Substitutions in a nanobody against ribosomal protein uL29

The target is large ribosomal subunit protein uL29 from Pseudomonadota: MKASELRGKDAAGLNQELSELLKAQFSLRMQKATQQLQNTSQLKKVRKDIARVQTVLTQKANAK

The starting nanobody, numbered sequentially along its chain, is: QVQLQESGGGLVQPGGSLRLSCAASGSISSAKAMGWYRQTPGNQRELVATIIVRITIDYADSLKGRFTISRENAENTVYLQMNSLKPEDTAIYYCKYQDFKDNGGSDPYWGQGTQVTVSS

Modelled complex:
């Protein structure tokens, strides 16, 4: 999802999305560590979306 | 426990379209992935498309542009729109649900599969 689309969400919604993405990241990392992850592109995409959500949350906090 | 209800498969001519749906019910987590895999005889199940949580989407590279995954938030339902179907898309299509637990564990659930046949 692009950062512009994320900026349309409120901070509470973004924090919930972040919490869910972090759970997904943790589980995908465990699957990779146990050699059960067949498609590593999912982990990369989740990591990128976590970074985008964090950036948007920081931008919202700075704008007050 | 999670139950998956699949629908939308069938017989279609080359170049045609089908829309698959999968509704999840039971103990549904907000931290989940839902998607579609397919299997042909003599082969392993392969990824078609998945939505991770609400925002992260992953497609098999060869199907990008022809297949689109989407979801309905209120019903925990995912759809697979399949366009420009080819005979090589003939397969059993399985819905997969996978929750993501706080401890890093994950429980996969599979539907019973729906046959898609693309034949002239």

All structures and effects on binding described here are computed predictions, and none comes from a laboratory measurement.

Round 1 makes A33S/V53S, and predicted affinity improves. In CDR2, V53 lay against target E20 and L21. Serine keeps the L21 contact and hydrogen bonds to target E17 and E20, plausibly because a small hydroxyl suits this acidic patch. In CDR1, S33 brushes target Q42, where alanine had no steady contact. Neither substitution can take sole credit, and both enter the working design.

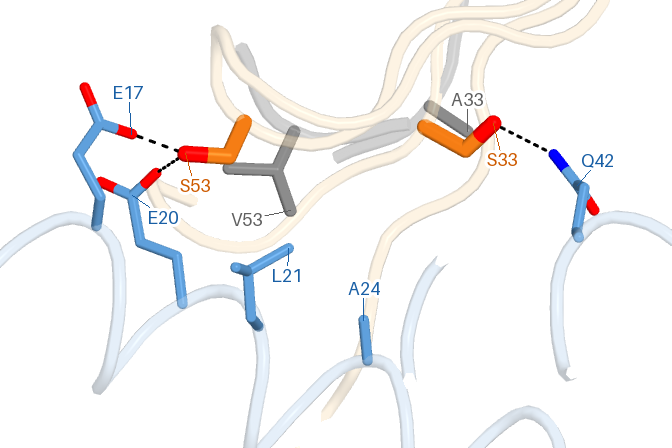
V53S and A33S near target E17, E20, L21 and Q42, with old side chains gray, new ones orange and target residues blue. Here and below, any dashes link polar atoms that lie close in one sampled model; the description keeps to bonds found in a majority of the models.

In round 2, the binder bearing F100L is predicted to engage the target more tightly than the working design does. This CDR3 phenylalanine touched target K23, A24, S27 and L28. Leucine keeps A24 and L28, and its backbone hydrogen bonds to target S27 and Q31. The smaller side chain may let the loop settle against the helix. Although binder S53 loses its hydrogen bonds, F100L is carried forward.

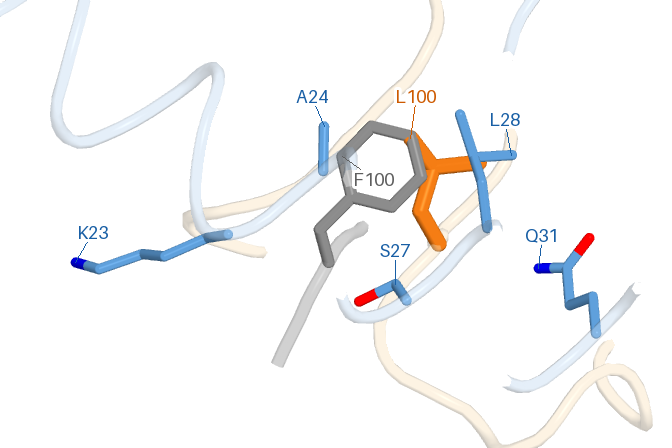
F100L beside target K23, A24, S27, L28 and Q31.

Round 3 tries S53K/L100I/K101Y/G104Y, which seems to hurt predicted binding badly. The model cannot place this binder reliably, so there are no new contacts to read. The set alters two well-seated residues, S53 and L100, and puts large rings at two lightly engaged CDR3 positions. Any of these could be responsible, and none is kept.

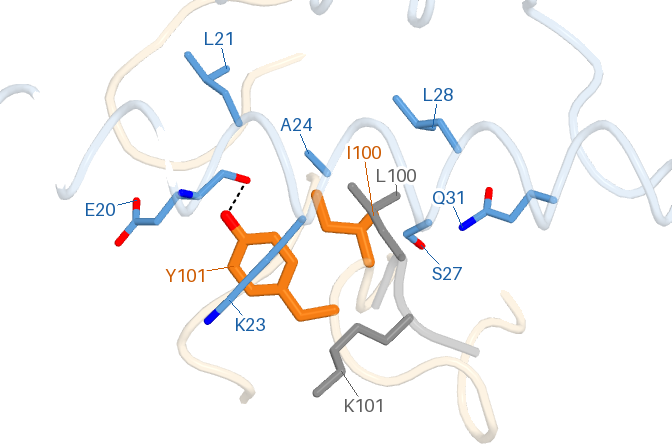
L100I and K101Y with nearby target residues, including K23, A24, S27, L28 and Q31.

Round 4 gives variant A31P, with a loss in computed affinity. Alanine in CDR1 touched target K23, and proline adds target E20 and A24. Elsewhere, some polar contacts form, but binder S53 leaves target E20 and framework R71 loses its salt bridge to it. The rigid ring may shift the loop unfavorably despite touching more of the target. Alanine stays.

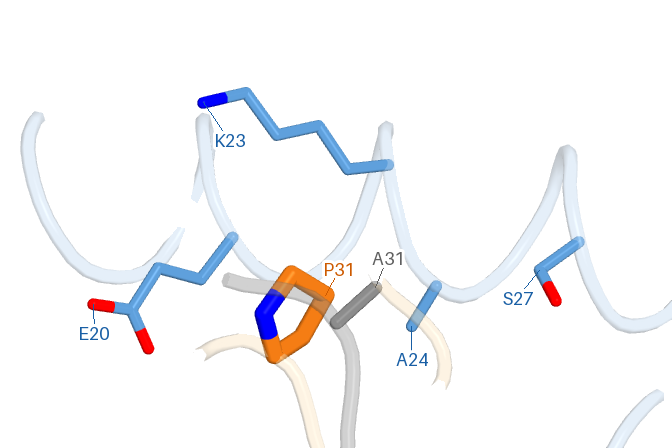
A31P next to target E20, K23, A24 and S27.

Where I52D/T56H is made, in round 5, predicted affinity falls steeply and no dependable complex emerges. In CDR2, I52 rested against target Q42, while T56 lay on target K45 and V46 and hydrogen bonded to D49. A charge replacing a hydrophobic contact could be costly, as could a ring replacing a compact hydrogen-bonding residue. The pair is dropped.

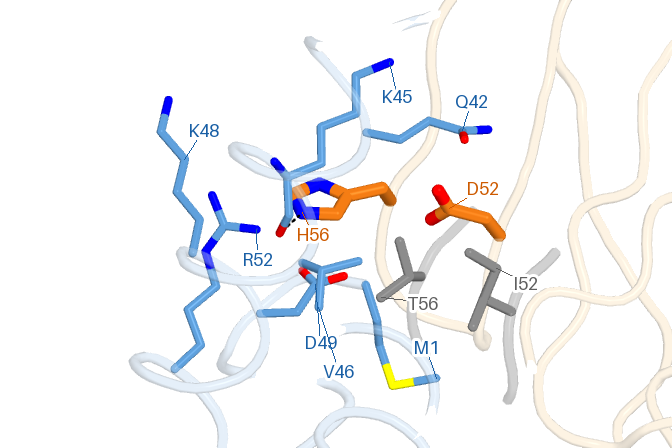
T56H and I52D among target Q42, K45, V46 and D49.

Versus the working design, the S53G/N103V variant of round 6 is predicted to be a much weaker binder. Serine sat against target E20 and L21, whereas glycine only grazes E17 and E20. V103 in CDR3 remains peripheral, near target T34 and Q36. Losing the L21 contact and loosening CDR2 is a plausible cause, though valine may contribute. Neither is adopted.

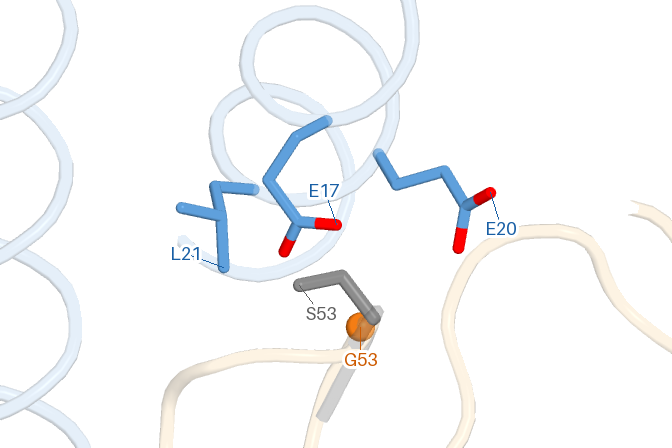
S53G facing target E17, E20 and L21.

Round 7 makes T50F, and predicted affinity is severely compromised. Threonine in CDR2 only skimmed target Q42, and phenylalanine presses against it. Binder S53 regains a hydrogen bond to target E17, while the L100 backbone loses its bond to target Q31. These changes hardly explain so large a drop, although the ring may be too bulky here. Threonine stays.

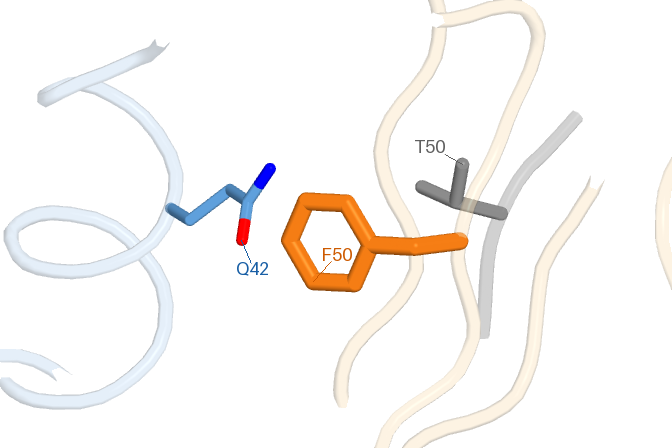
T50F beside target Q42.

In round 8, the binder bearing L100F/G104N is expected to hold the target less tightly than the working design. Phenylalanine touches target A24, S27 and L28, but the backbone hydrogen bonds seen with leucine disappear. N104 loses glycine's faint contact with target Q31 and Q36. The result agrees with round 2 in favoring leucine, though asparagine may share the blame. Both are discarded.

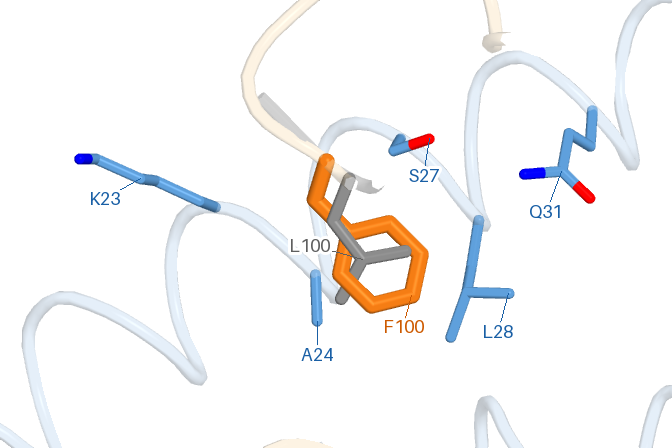
L100F near target A24, S27, L28 and Q31, with the old binder overlaid on the new pose.

Round 9 tries K32R/G105P, which seems to help predicted binding. In CDR1, lysine hardly reached target E20, while R32 hydrogen bonds to it through the backbone. In CDR3, proline settles against target Q31 and Q36, and may also stiffen a glycine-rich stretch. Binder S30 gains a hydrogen bond to target K23 and R54 a salt bridge to target E17, while L100 loses its bond to target Q31. The pair joins the working design with its individual contributions unresolved.

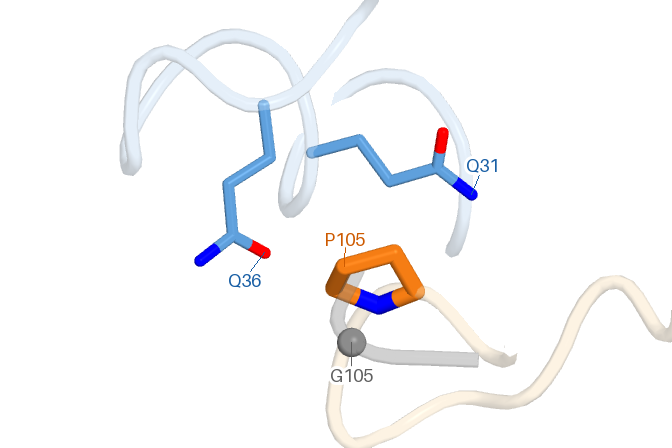
G105P alongside target Q31 and Q36.

Round 10 gives variant S53N/P105T, with a large loss in computed affinity and no trustworthy placement on the target. S53 had fitted against target E17, E20 and L21, and P105 against target Q31 and Q36. Asparagine may be too large for the first site, or threonine may give up useful rigidity at the second. The working design is unchanged.

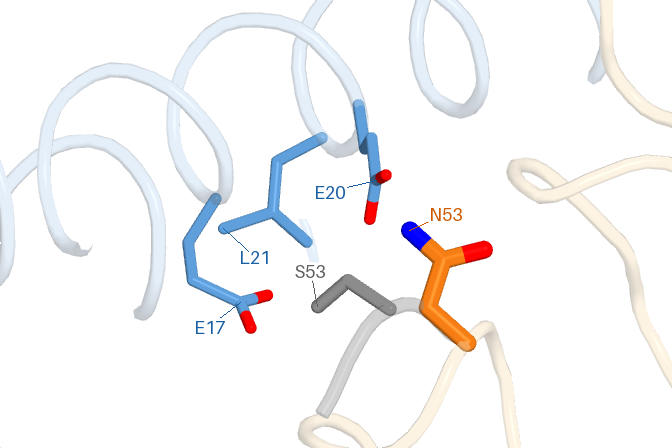
S53N beside target E17, E20 and L21.

Where A31D is made, in round 11, predicted affinity drops sharply. Alanine lay against target K23, and a carboxylate might seem a natural partner for that lysine, but target E20 is also close. The model finds no reliable binding arrangement, so contacts cannot show what goes wrong in this sequence. The substitution is set aside.

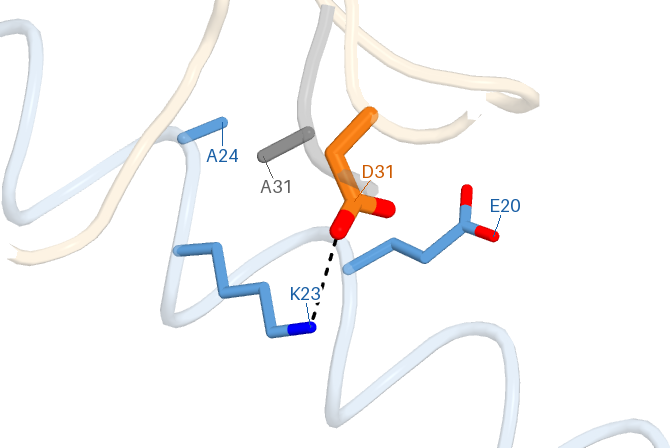
A31D near target E20, K23 and A24.

Versus the working design, the D102G variant of round 12 is predicted to be about as good a binder. This CDR3 aspartate formed a salt bridge with target K23 in the starting design, but by now has no steady contact. Glycine merely brushes target S27, so little appears to be lost or gained. The working design retains aspartate.

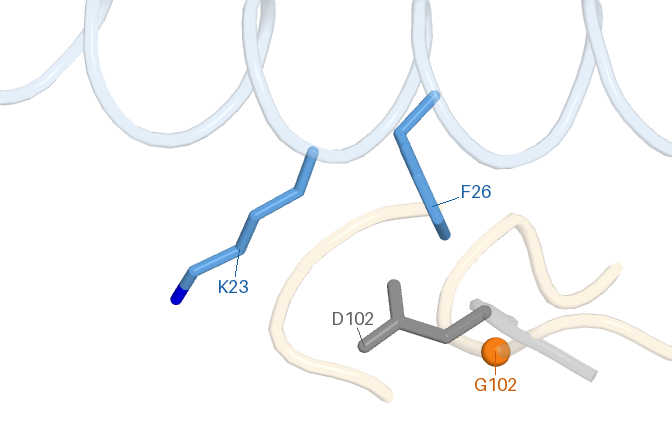
D102G near target K23 and F26.

Round 13 makes A31D/I57T/Q98E/D102G, and predicted affinity improves. D31 keeps alanine's contact with target K23 and adds hydrogen bonds to target S27 and the backbone of A24. T57 in CDR2 grazes target K45 as isoleucine did, E98 in CDR3 just reaches target Q31, and G102 has no steady contact. The backbone bond from binder R32 to target E20 and the salt bridge from R54 to target E17 are lost.

Since A31D alone fared very poorly and D102G alone made little difference, the benefit appears to depend on context. Removing D102 may make another acid near target K23 tolerable, but no variant isolates that pairing. All four substitutions are carried forward.

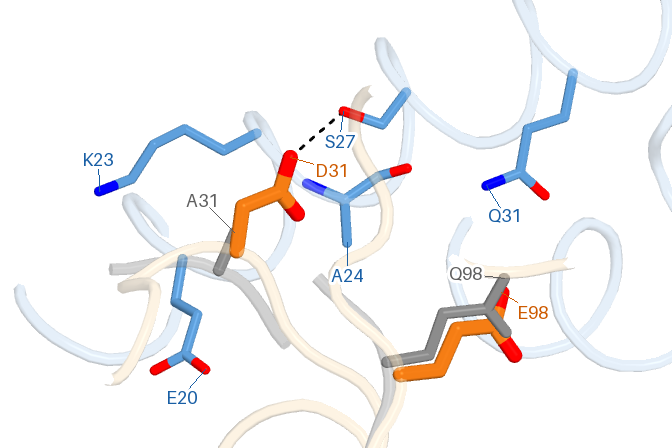
A31D and Q98E with target K23, A24, S27 and Q31.

In round 14, the binder bearing S53V/K101G is predicted to engage the target far less tightly, and its position is left uncertain. Valine, the starting residue, replaces the serine lying against target E20 and L21. Glycine removes a lysine that only skimmed target S27 and may make CDR3 too flexible. The two effects cannot be separated, and neither substitution is kept.

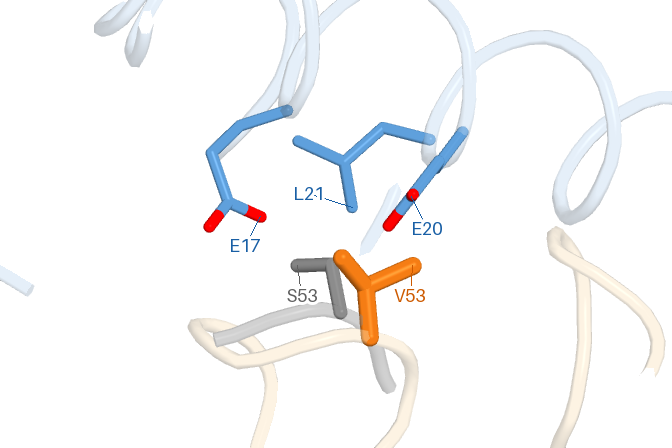
S53V against target E17, E20 and L21.

Round 15 tries I55T, which seems to do major harm to predicted binding. This CDR2 isoleucine nestles among target M1, L6 and L21 and also touches target E17 and D49. With threonine, the model gives no credible complex. A shorter, polar side chain probably fails to fill this largely hydrophobic pocket. Isoleucine stays.

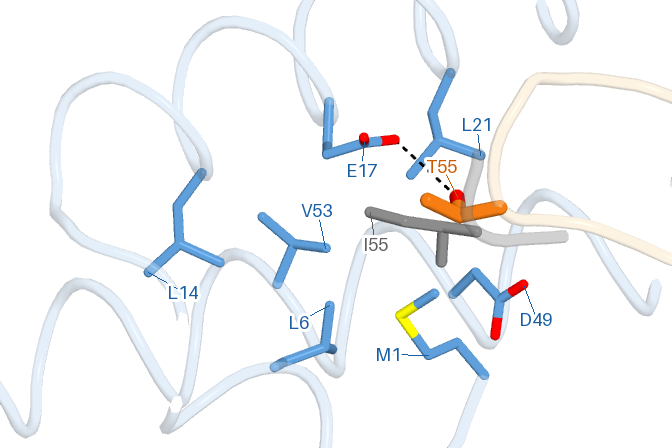
I55T amid target M1, L6, E17, L21 and D49.

Round 16 gives variant S53T/R54K, with a large loss in computed affinity. Threonine keeps serine's contacts with target E20 and L21. Lysine keeps arginine's contact and backbone hydrogen bond with target E17, and is no longer close to the like-charged target K9. The visible damage is in CDR1, where S30 and D31 lose target K23 and D31 loses its bond to target A24. Even conservative CDR2 changes may therefore displace the neighboring loop. The pair is rejected.

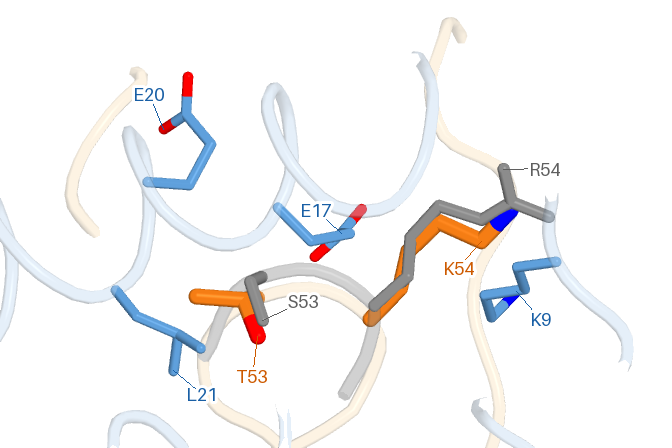
S53T and R54K near target K9, E17, E20 and L21.

Where D31Y/L100I is made, in round 17, predicted affinity plunges. Tyrosine lies against target K23 and A24 but lacks aspartate's hydrogen bonds. Leucine had touched target A24 and bonded through its backbone to Q31, whereas isoleucine contacts only target K23. Binder S33 and framework N73 also lose hydrogen bonds, to target Q42 and E17 respectively. Added bulk at 31 or altered branching at 100 may unseat the loops, and neither is adopted.

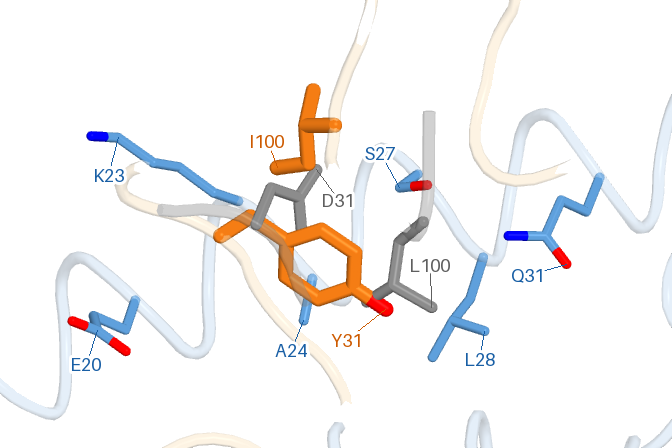
D31Y and L100I beside target K23, A24, S27 and Q31.

The best design overall comes from round 13 and is predicted to bind far better than the start, with a confidently modelled interface. It carries A31D/K32R/A33S/V53S/I57T/Q98E/F100L/D102G/G105P.

Its sequence is: QVQLQESGGGLVQPGGSLRLSCAASGSISSDRSMGWYRQTPGNQRELVATIISRITTDYADSLKGRFTISRENAENTVYLQMNSLKPEDTAIYYCKYEDLKGNGPSDPYWGQGTQVTVSS

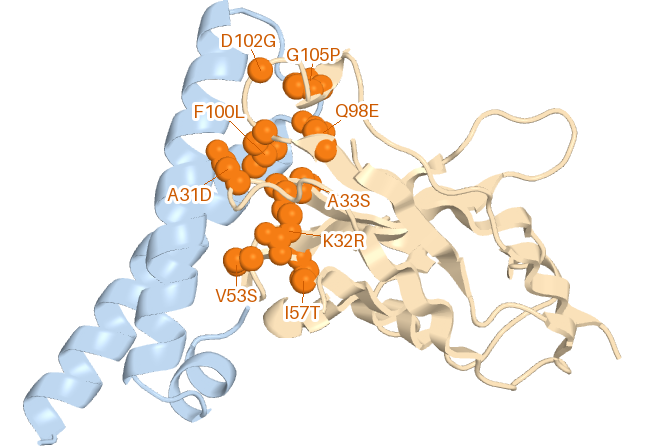
The whole final complex, with the target pale blue, the binder pale orange and side chains that differ from the start as orange spheres.

For this target, the predictions favor a CDR2 anchored by hydrophobic I55 in the pocket around target M1, L6 and L21. Beside it, I52 covers target Q42 and V46, T56 hydrogen bonds to target D49, and D58 forms a salt bridge with target K45. Position 53 appears to suit a small serine against target E20 and L21, although every alternative was tried alongside other substitutions.

The target's acidic patch is met by complementary binder residues: R32 and R71 form salt bridges with E20, while N73 and the R54 backbone hydrogen bond to E17. Small polar residues at 30, 31 and 33 bond to target K23, A24, S27 and Q42, with D31 favored only together with its accompanying substitutions. In CDR3, the predictions favor leucine at 100 against target A24, and proline at 105, introduced with R32, against target Q31.

The predictions argue against threonine at 55, a bulky ring at 50, proline at 31 and phenylalanine at 100, and against combinations that disturb 52, 53 or 56. They do not consistently reward added contacts, so each substitution is best judged by the fit of the whole interface.